# Reshaping a nanobody against a HipA-family domain

Our target was a HipA N-terminal subdomain 1 domain-containing protein from Bacteroidota, possibly just one domain of the full protein. The site combined a highly charged helical stretch with neighbouring strands and loops that offered leucine and aromatic side chains.

The target sequence: MLSKLRKLFQKDQSTGSNLHLPDEEEQRFTLYLKDLKVGELSCEEGIWTFSYSDEFKARSDEFYPIVGFPKLDKVYKSKSLWPFFLIRIPGLGQPRVREIIKAEHLDINNEAQLLRRFGRKTIANPYELTV

The starting binder, a 124-residue nanobody: QVQLVESGGGLVQAGDSLTLSCAASGRTFSTYSMGWFRQHPGKEREFVASINWNGDKIYYADSVKGRFTISRDDVKNMVYLQMNSLKPEDTAVYYCAAYLKRTEKTSGDVEDYWGQGTQVTVSS

A model of the two together, with the target as the first chain:
């Protein structure tokens, strides 16, 4: 059992990582609220970066900051994807999600790839994450 | 509701100056914060400048800071964008936008009004 799982895990990780995330694509996402650009999220060498856009900062009197990102002028960095974004990736055990992962050869260990495929909308908030 | 009409666009040479105007009609202009946006060919619309409803907060995108000046005239219901030291990179359709003054912050309610745009072309 364990050796079979380890082999499947290694194959999926290797295949997905090498085939689906070109180094030059810049793993970048733009966060919107309708037509308002809110900020940019990126991942480079396993480091996630988030910062608010100039447009959002200019309208800070109208909009609450996103929970988890209280300072508008700060560049946020983390080795782990923040909950605000992570909740946009569906449970990978769901039958329909597994079918998509198989058909499109997605790497279940690549959060940027999963976020790009699944993370555009969520029912948890009105923000949209685009590429 | 408010209607916005931009004017003053045209063809100019690098280094020239140009003033864009945005005329607002409809409800009281002083209840709106105003902004300028631009859209380069084949790209997303980007923020240029904004001035809030009472004129005490002005913000510029880094790419235009020091060259562009936004102002408003609440008597004439006009917002202006003075563009100095124009560069070919400033070539875009420029849009005026209005944001209704809010008494409380929001997390999801966006209610903006847009003009039709005016073309600015800067040749080298």
């Amino acid at each position: 059992m364990l050796s079979k799982l380890r082999k499947l895990f290694q194959k999926d990780q290797s295949t997905g990582s090498n085939l689906h995330l070109p180094d030059e694509e810049e793993q970048r996402f733009t966060l919107y609220l309708k037509d308002l650009k809110v900020g940019e999220l990126s991942c480079e060498e396993g480091i996630w970066t988030f910062s608010y856009s100039d447009e959002f900062k200019a309208r800070s009197d109208e909009f609450y900051p996103i929970v988890g990102f209280p300072k508008l002028d700060k560049v946020y960095k983390s080795k782990s994807l923040w909950p605000f974004f992570l909740i946009r990736i569906p449970g990978l055990g769901q039958p329909r999600v597994r079918e998509i992962i198989k058909a499109e050869h997605l790497d279940i260990n690549n959060e940027a790839q999963l976020l790009r495929r699944f993370g555009r909308k969520t029912i948890a908030n009105p923000y949209e994450l685009t590429v | 509701q408010v209607q916005l009409v931009e004017s003053g666009g045209g063809l100019v040479q690098a280094g020239d100056s140009l003033t864009l105007s945005c005329a607002a009609s409809g409800r009281t202009f002083s209840t709106y914060s105003m902004g300028w946006f631009r859209q380069h060919p084949g790209k997303e619309r980007e923020f240029v400048a904004s001035i809030n409803w009472n004129g005490d907060k002005i913000y510029y995108a880094d790419s235009v800071k020091g060259r562009f000046t936004i102002s408003r005239d609440d008597v004439k219901n006009m917002v202006y964008l003075q563009m100095n030291s124009l560069k070919p990179e400033d070539t875009a359709v420029y849009y005026c936008a209005a944001y209704l003054k809010r008494t409380e912050k929001t997390s999801g309610d966006v209610e903006d009004y847009w003009g039709q745009g005016t073309q600015v072309t800067v040749s080298s």

Nothing here was measured: structures and binding effects alike were computed predictions. Numbering runs sequentially along each chain rather than following an antibody scheme.

At the start, the nanobody's framework residues F37 and F47 lay against the target helix around E55, while its CDR3 reached the target's R59, the stretch from S60 to Y64, and L33 and K34. Every substitution was made in the binder, and each mutant was compared with the baseline, the best design up to that point.

## 1. S50W

S50W, in CDR2, was predicted to stabilize the complex. The serine had only grazed the target's A58, whereas tryptophan lay against both A58 and R59, probably filling spare room. Nearby, the binder's R102 lost its salt bridge to the target's E62, but binder residues S33 and Y99 picked up contacts with that glutamate. This became the baseline.

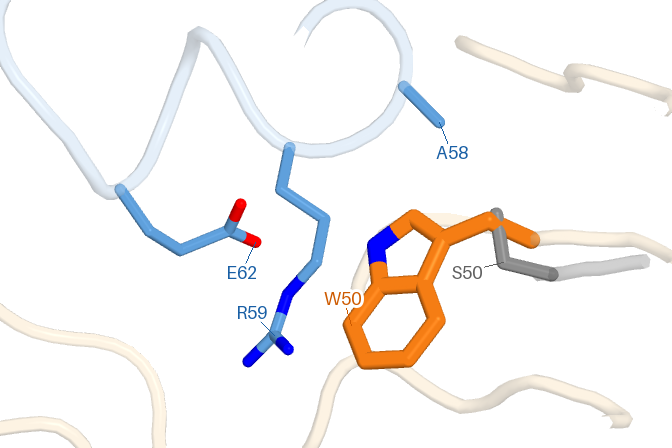
S50W beside target residues A58, R59 and E62, with the old side chain in gray, the new one in orange and the target's residues in blue. Only one of the repeated predictions is pictured each time, with dashes for its possible hydrogen bonds; the discussion ignores those that don't recur across predictions.

## 2. Y99W

With Y99W in CDR3, the prediction was a strongly destabilized complex. The tyrosine had rested against the target's R59, E62 and F63. The mutant could not be placed reliably, so no new contacts explained the result. Perhaps a larger ring did not fit while the binder's W50 also leaned on R59.

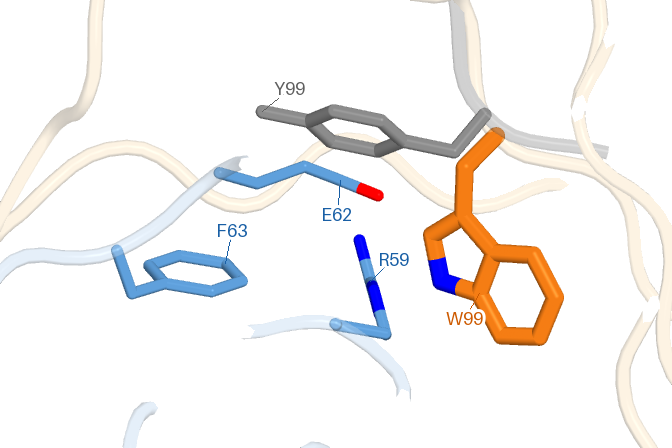
Y99W with target residues R59, E62 and F63.

## 3. K105Y+V110L+D112Y

K105Y+V110L+D112Y, all in CDR3, was predicted to destabilize the complex severely. In the baseline, K105 had run along target residues S60 to Y64, V110 had sat among L33, K34, L36 and F63, and D112 had formed a salt bridge with R59. No dependable binding arrangement emerged, and the blame could not be divided.

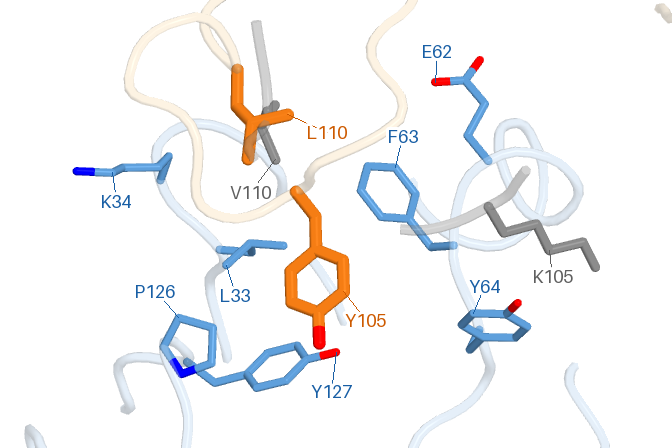
V110L and K105Y near target residues L33, K34, E62, F63 and Y64.

## 4. W50S+E111N+D112Y

Next came W50S+E111N+D112Y, which was predicted to stabilize the complex. The binder shifted, and the restored S50 again only brushed the target's A58. Where E111 had made no lasting contact, asparagine met the target's D35, plausibly because an acid no longer faced an acid. Y112 gave up the aspartate's salt bridge, but lay against the target's D35, L36 and E55 and hydrogen-bonded to D35, E55 and R59.

This new baseline differed from the start only by E111N+D112Y, so the pair shared the credit, and W50 was left behind.

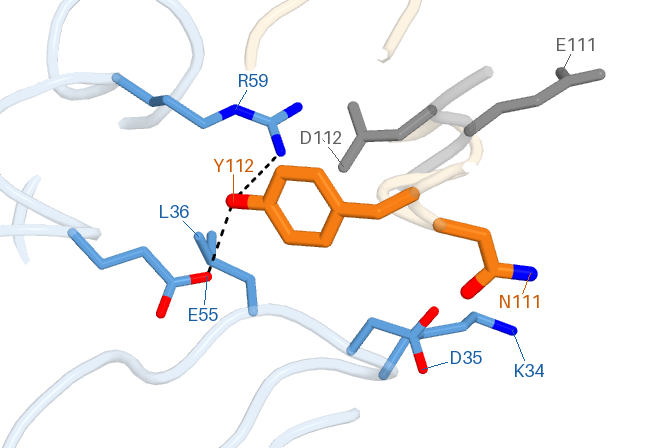
D112Y and E111N among target residues K34, D35, L36, E55 and R59.

## 5. Y99K+T106M+V110E

A large predicted destabilization followed Y99K+T106M+V110E in CDR3. The original residues had touched the target's R59, its Y64 and its patch around L33 and F63, respectively. The mutant's placement was too uncertain to read, although a lysine beside arginine and a glutamate in a largely oily patch both seemed poor matches.

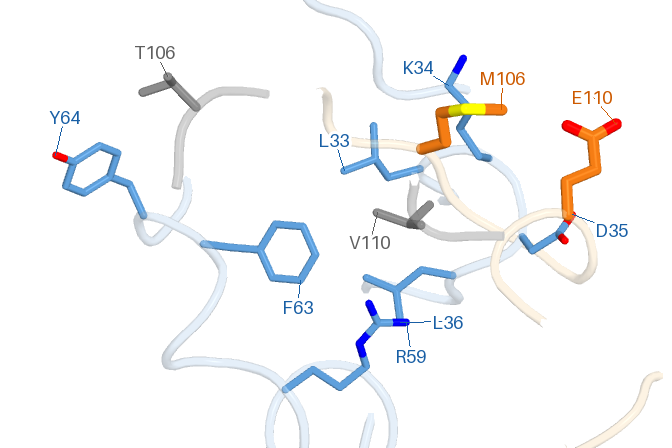
V110E and T106M, laid onto the earlier design's pose, near target residues L33, L36, F63 and Y64.

## 6. R102Q+K105T+V110T

R102Q+K105T+V110T was also predicted to destabilize the complex sharply. Q102 kept a backbone hydrogen bond to the target's E62 but lost the arginine's close fit against E62 and F63. T105 no longer reached the target's E62, F63 or Y64. T110 hydrogen-bonded to the backbone of the target's L33, yet of the valine's nonpolar contacts it kept only F63. Shorter or more polar side chains apparently covered this surface less well.

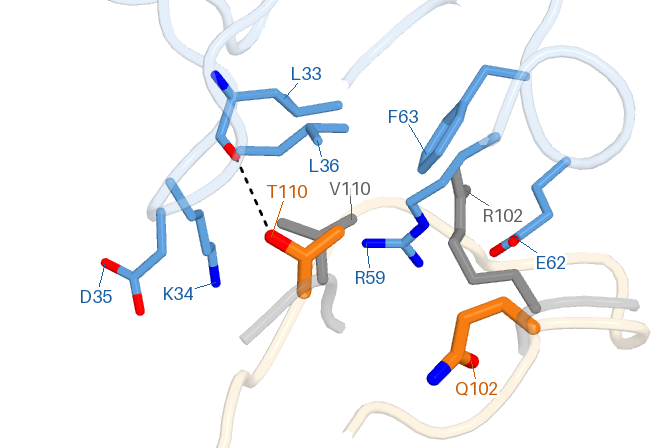
V110T and R102Q with target residues L33, K34, L36, E62 and F63.

## 7. D56G+Y99W+V110I

D56G+Y99W+V110I yielded a complex predicted to be more stable. Position 56, in CDR2, made no steady contact before or after. W99 stayed against the target's R59 and added a hydrogen bond to E62, which its ring NH could supply. I110 kept the target's L33, K34 and F63, let go of L36, and hydrogen-bonded through its backbone to R59. The binder's R102 also regained its salt bridge to E62.

All three substitutions entered the baseline, none with individual credit. Y99W had fared badly alongside W50, E111 and D112, so its effect seemed to depend on its surroundings.

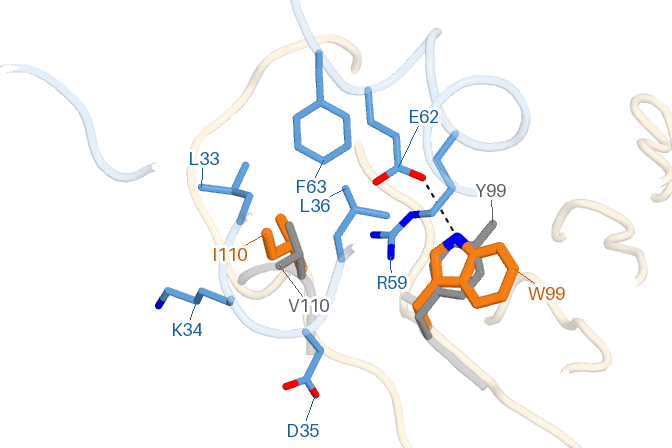
V110I and Y99W with target residues L33, K34, R59, E62 and F63.

## 8. I110V+N111E+Y112D

I110V+N111E+Y112D restored the starting residues at these positions and was predicted to destabilize the complex greatly. V110 kept the nonpolar contacts but lost the backbone bond to the target's R59. E111 let go of the target's K34 and D35, and D112 offered only a salt bridge to R59. That ion pair appeared a poor replacement for the tyrosine's broad contact, even though the binder's K105 and T106 recovered some interactions.

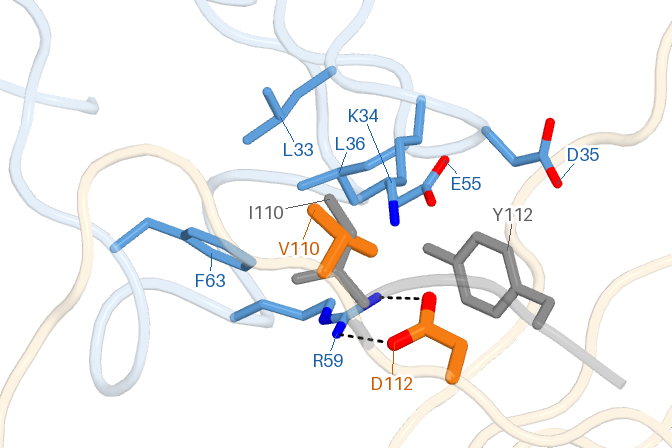
I110V and Y112D near target residues L33, D35, L36, E55 and R59.

## 9. R102L+N111I+Y112K

For R102L+N111I+Y112K, the calculation pointed to a much less stable complex. L102 touched the target's F63 but abandoned E62, and I111 lost the asparagine's hold on K34 and D35. K112 formed salt bridges with the target's D35 and E55, but also sat near the positive R59. With both charges so close together, this spot probably suited a neutral, polar ring better.

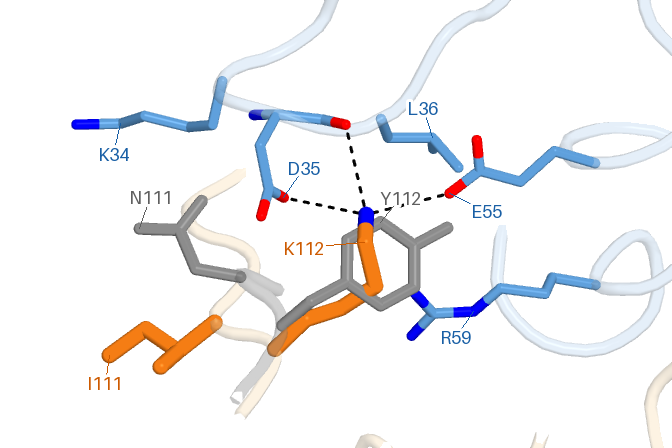
Y112K and N111I beside target residues K34, D35, E55 and R59.

## 10. Y59S+K105R+I110L

Y59S+K105R+I110L was predicted to destabilize the complex. In CDR2, Y59 had covered the target's D54, K57 and A58, while serine reached only A58. R105 kept the lysine's charge but lost its contacts with the target's E62, F63 and Y64, suggesting that shape mattered there. L110 held the same nonpolar neighbours as isoleucine, without the backbone bond to the target's R59.

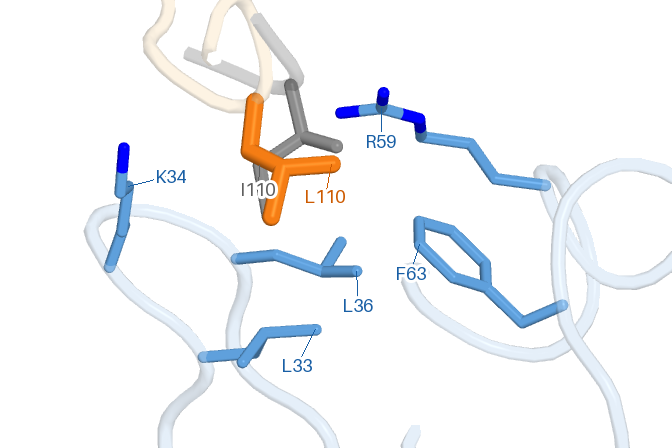
I110L with target residues L33, K34, L36, R59 and F63.

## 11. E104A+I110F+Y112W

The CDR3 mutant E104A+I110F+Y112W came out as strongly destabilizing in the prediction. Position 104 had no steady contact either way, and F110 kept the isoleucine's contacts while adding the target's L36. The clearest loss was at W112, which still touched the target's E55 and R59 but no longer hydrogen-bonded to them or reached D35 and L36. The tyrosine hydroxyl may therefore have mattered, although the binder's K57 also lost a salt bridge to the target's D61.

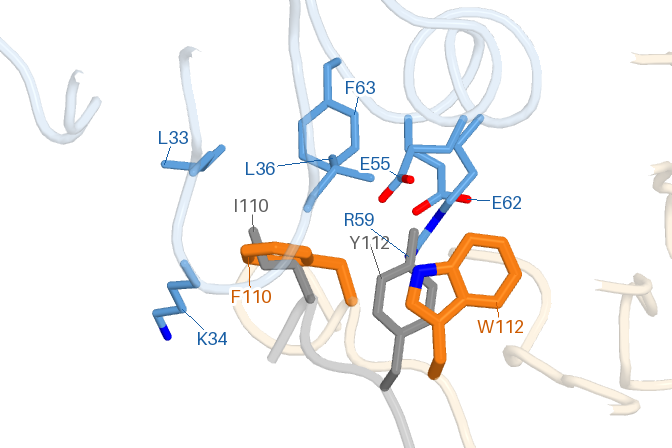
I110F and Y112W among target residues L33, L36, E55, R59 and F63.

## 12. W99L+I110V+Y112H

W99L+I110V+Y112H was predicted to destabilize the complex heavily. All three original residues had engaged the target's R59. No trustworthy pose was found, so we could only infer that smaller side chains supported that arginine less well.

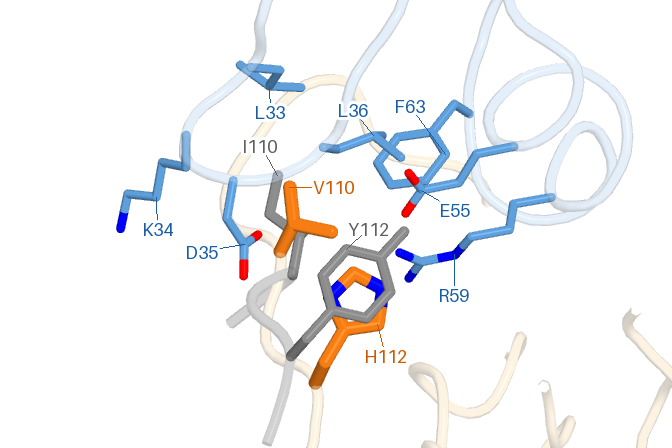
I110V and Y112H with target residues L33, D35, E55, R59 and F63.

## 13. Y59H+R102Q+Y112L

Y59H+R102Q+Y112L likewise brought a steep predicted drop in stability. Glutamine could not reproduce R102's salt bridge to the target's E62, nor leucine Y112's side-chain hydrogen bonds, and histidine offered a smaller ring to the target's A58. These remained guesses, since the mutant had no well-defined position.

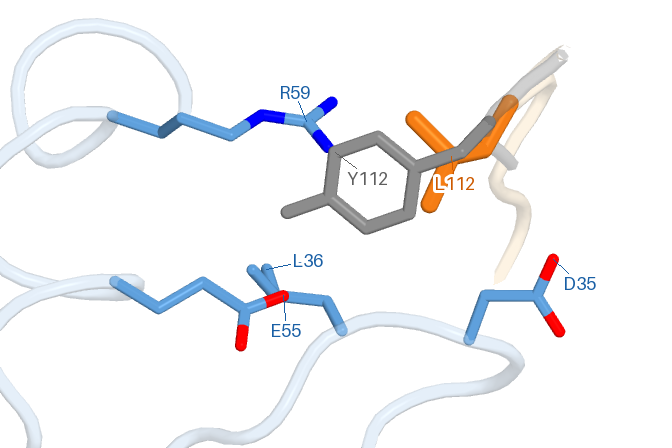
Y112L, laid onto the earlier design's pose, near target residues D35, L36, E55 and R59.

## 14. K57D+K105H+Y112R

With K57D+K105H+Y112R, the complex was predicted to be far less stable. The binder's K57, in CDR2, had bonded to the backbone of the target's A58 and paired with D61. Aspartate might repel D61, just as R112 might repel the target's R59, while H105 replaced the lysine that had lain along E62 to Y64. The modelled arrangement was too doubtful to check any of this.

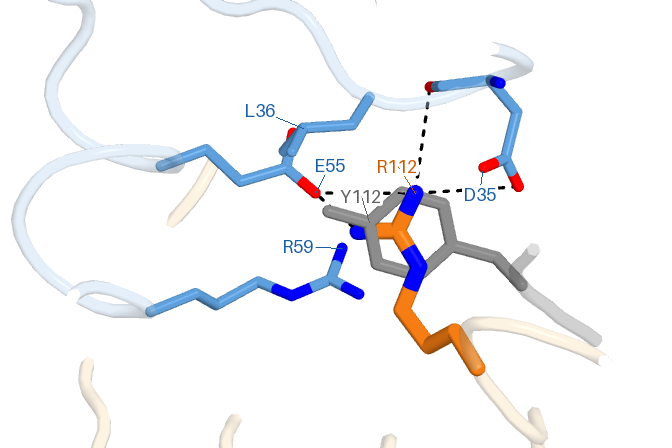
Y112R with target residues D35, L36, E55 and R59.

## 15. S50D+Y59F+R102W

S50D+Y59F+R102W was predicted to destabilize the complex substantially. It placed a charge where serine had skimmed the target's A58, removed the hydroxyl from the binder's Y59, and took away the positive partner of the target's E62. Without a credible pose, the cause stayed unresolved.

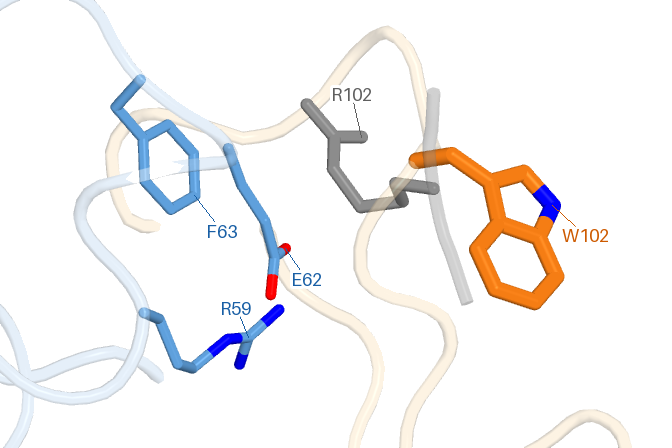
R102W, laid onto the earlier design's pose, beside target residues R59, E62 and F63.

## What this target wants from a binder

The best design was mutant 7, carrying D56G+Y99W+V110I+E111N+D112Y relative to the start. It was predicted to form a far more stable complex than the starting nanobody, with moderate confidence in the modelled interface.

Its sequence: QVQLVESGGGLVQAGDSLTLSCAASGRTFSTYSMGWFRQHPGKEREFVASINWNGGKIYYADSVKGRFTISRDDVKNMVYLQMNSLKPEDTAVYYCAAWLKRTEKTSGDINYYWGQGTQVTVSS

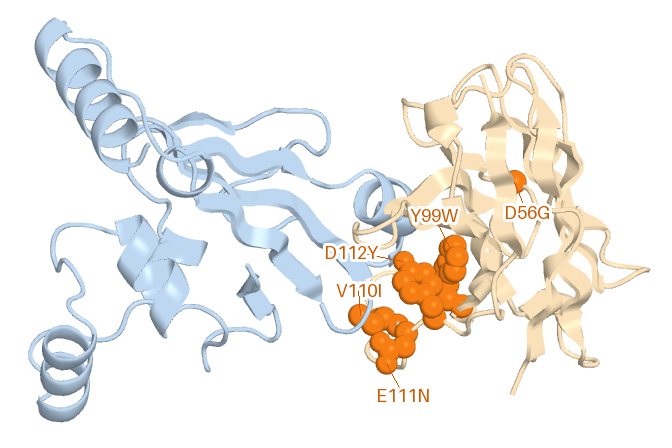
The whole final complex, with the target in pale blue, the binder in pale orange and side chains that differ from the start as orange spheres.

The predictions favored an interface carried largely by CDR3, though most substitutions were tested in groups. At binder position 112 they favored tyrosine, a neutral ring able to hydrogen-bond to the target's oppositely charged E55 and R59. Beside it, they favored a neutral, polar asparagine at 111 against the target's D35, and a branched, nonpolar isoleucine at 110 against L33 and F63.

Around the target's E62, the preferred binder residues were tryptophan at 99, in this setting, a positive arginine at 102 and a long, flexible lysine at 105. The binder's F37, F47 and Y59 supplied aromatic cover for the target helix, and its K57 paired with the target's D61.

The predictions argued against acids at 111 and 112, polar residues at 110, and tryptophans at both 50 and 99. Every mutant that replaced R102 or K105, or displaced Y112 once it was installed, was predicted to be less stable.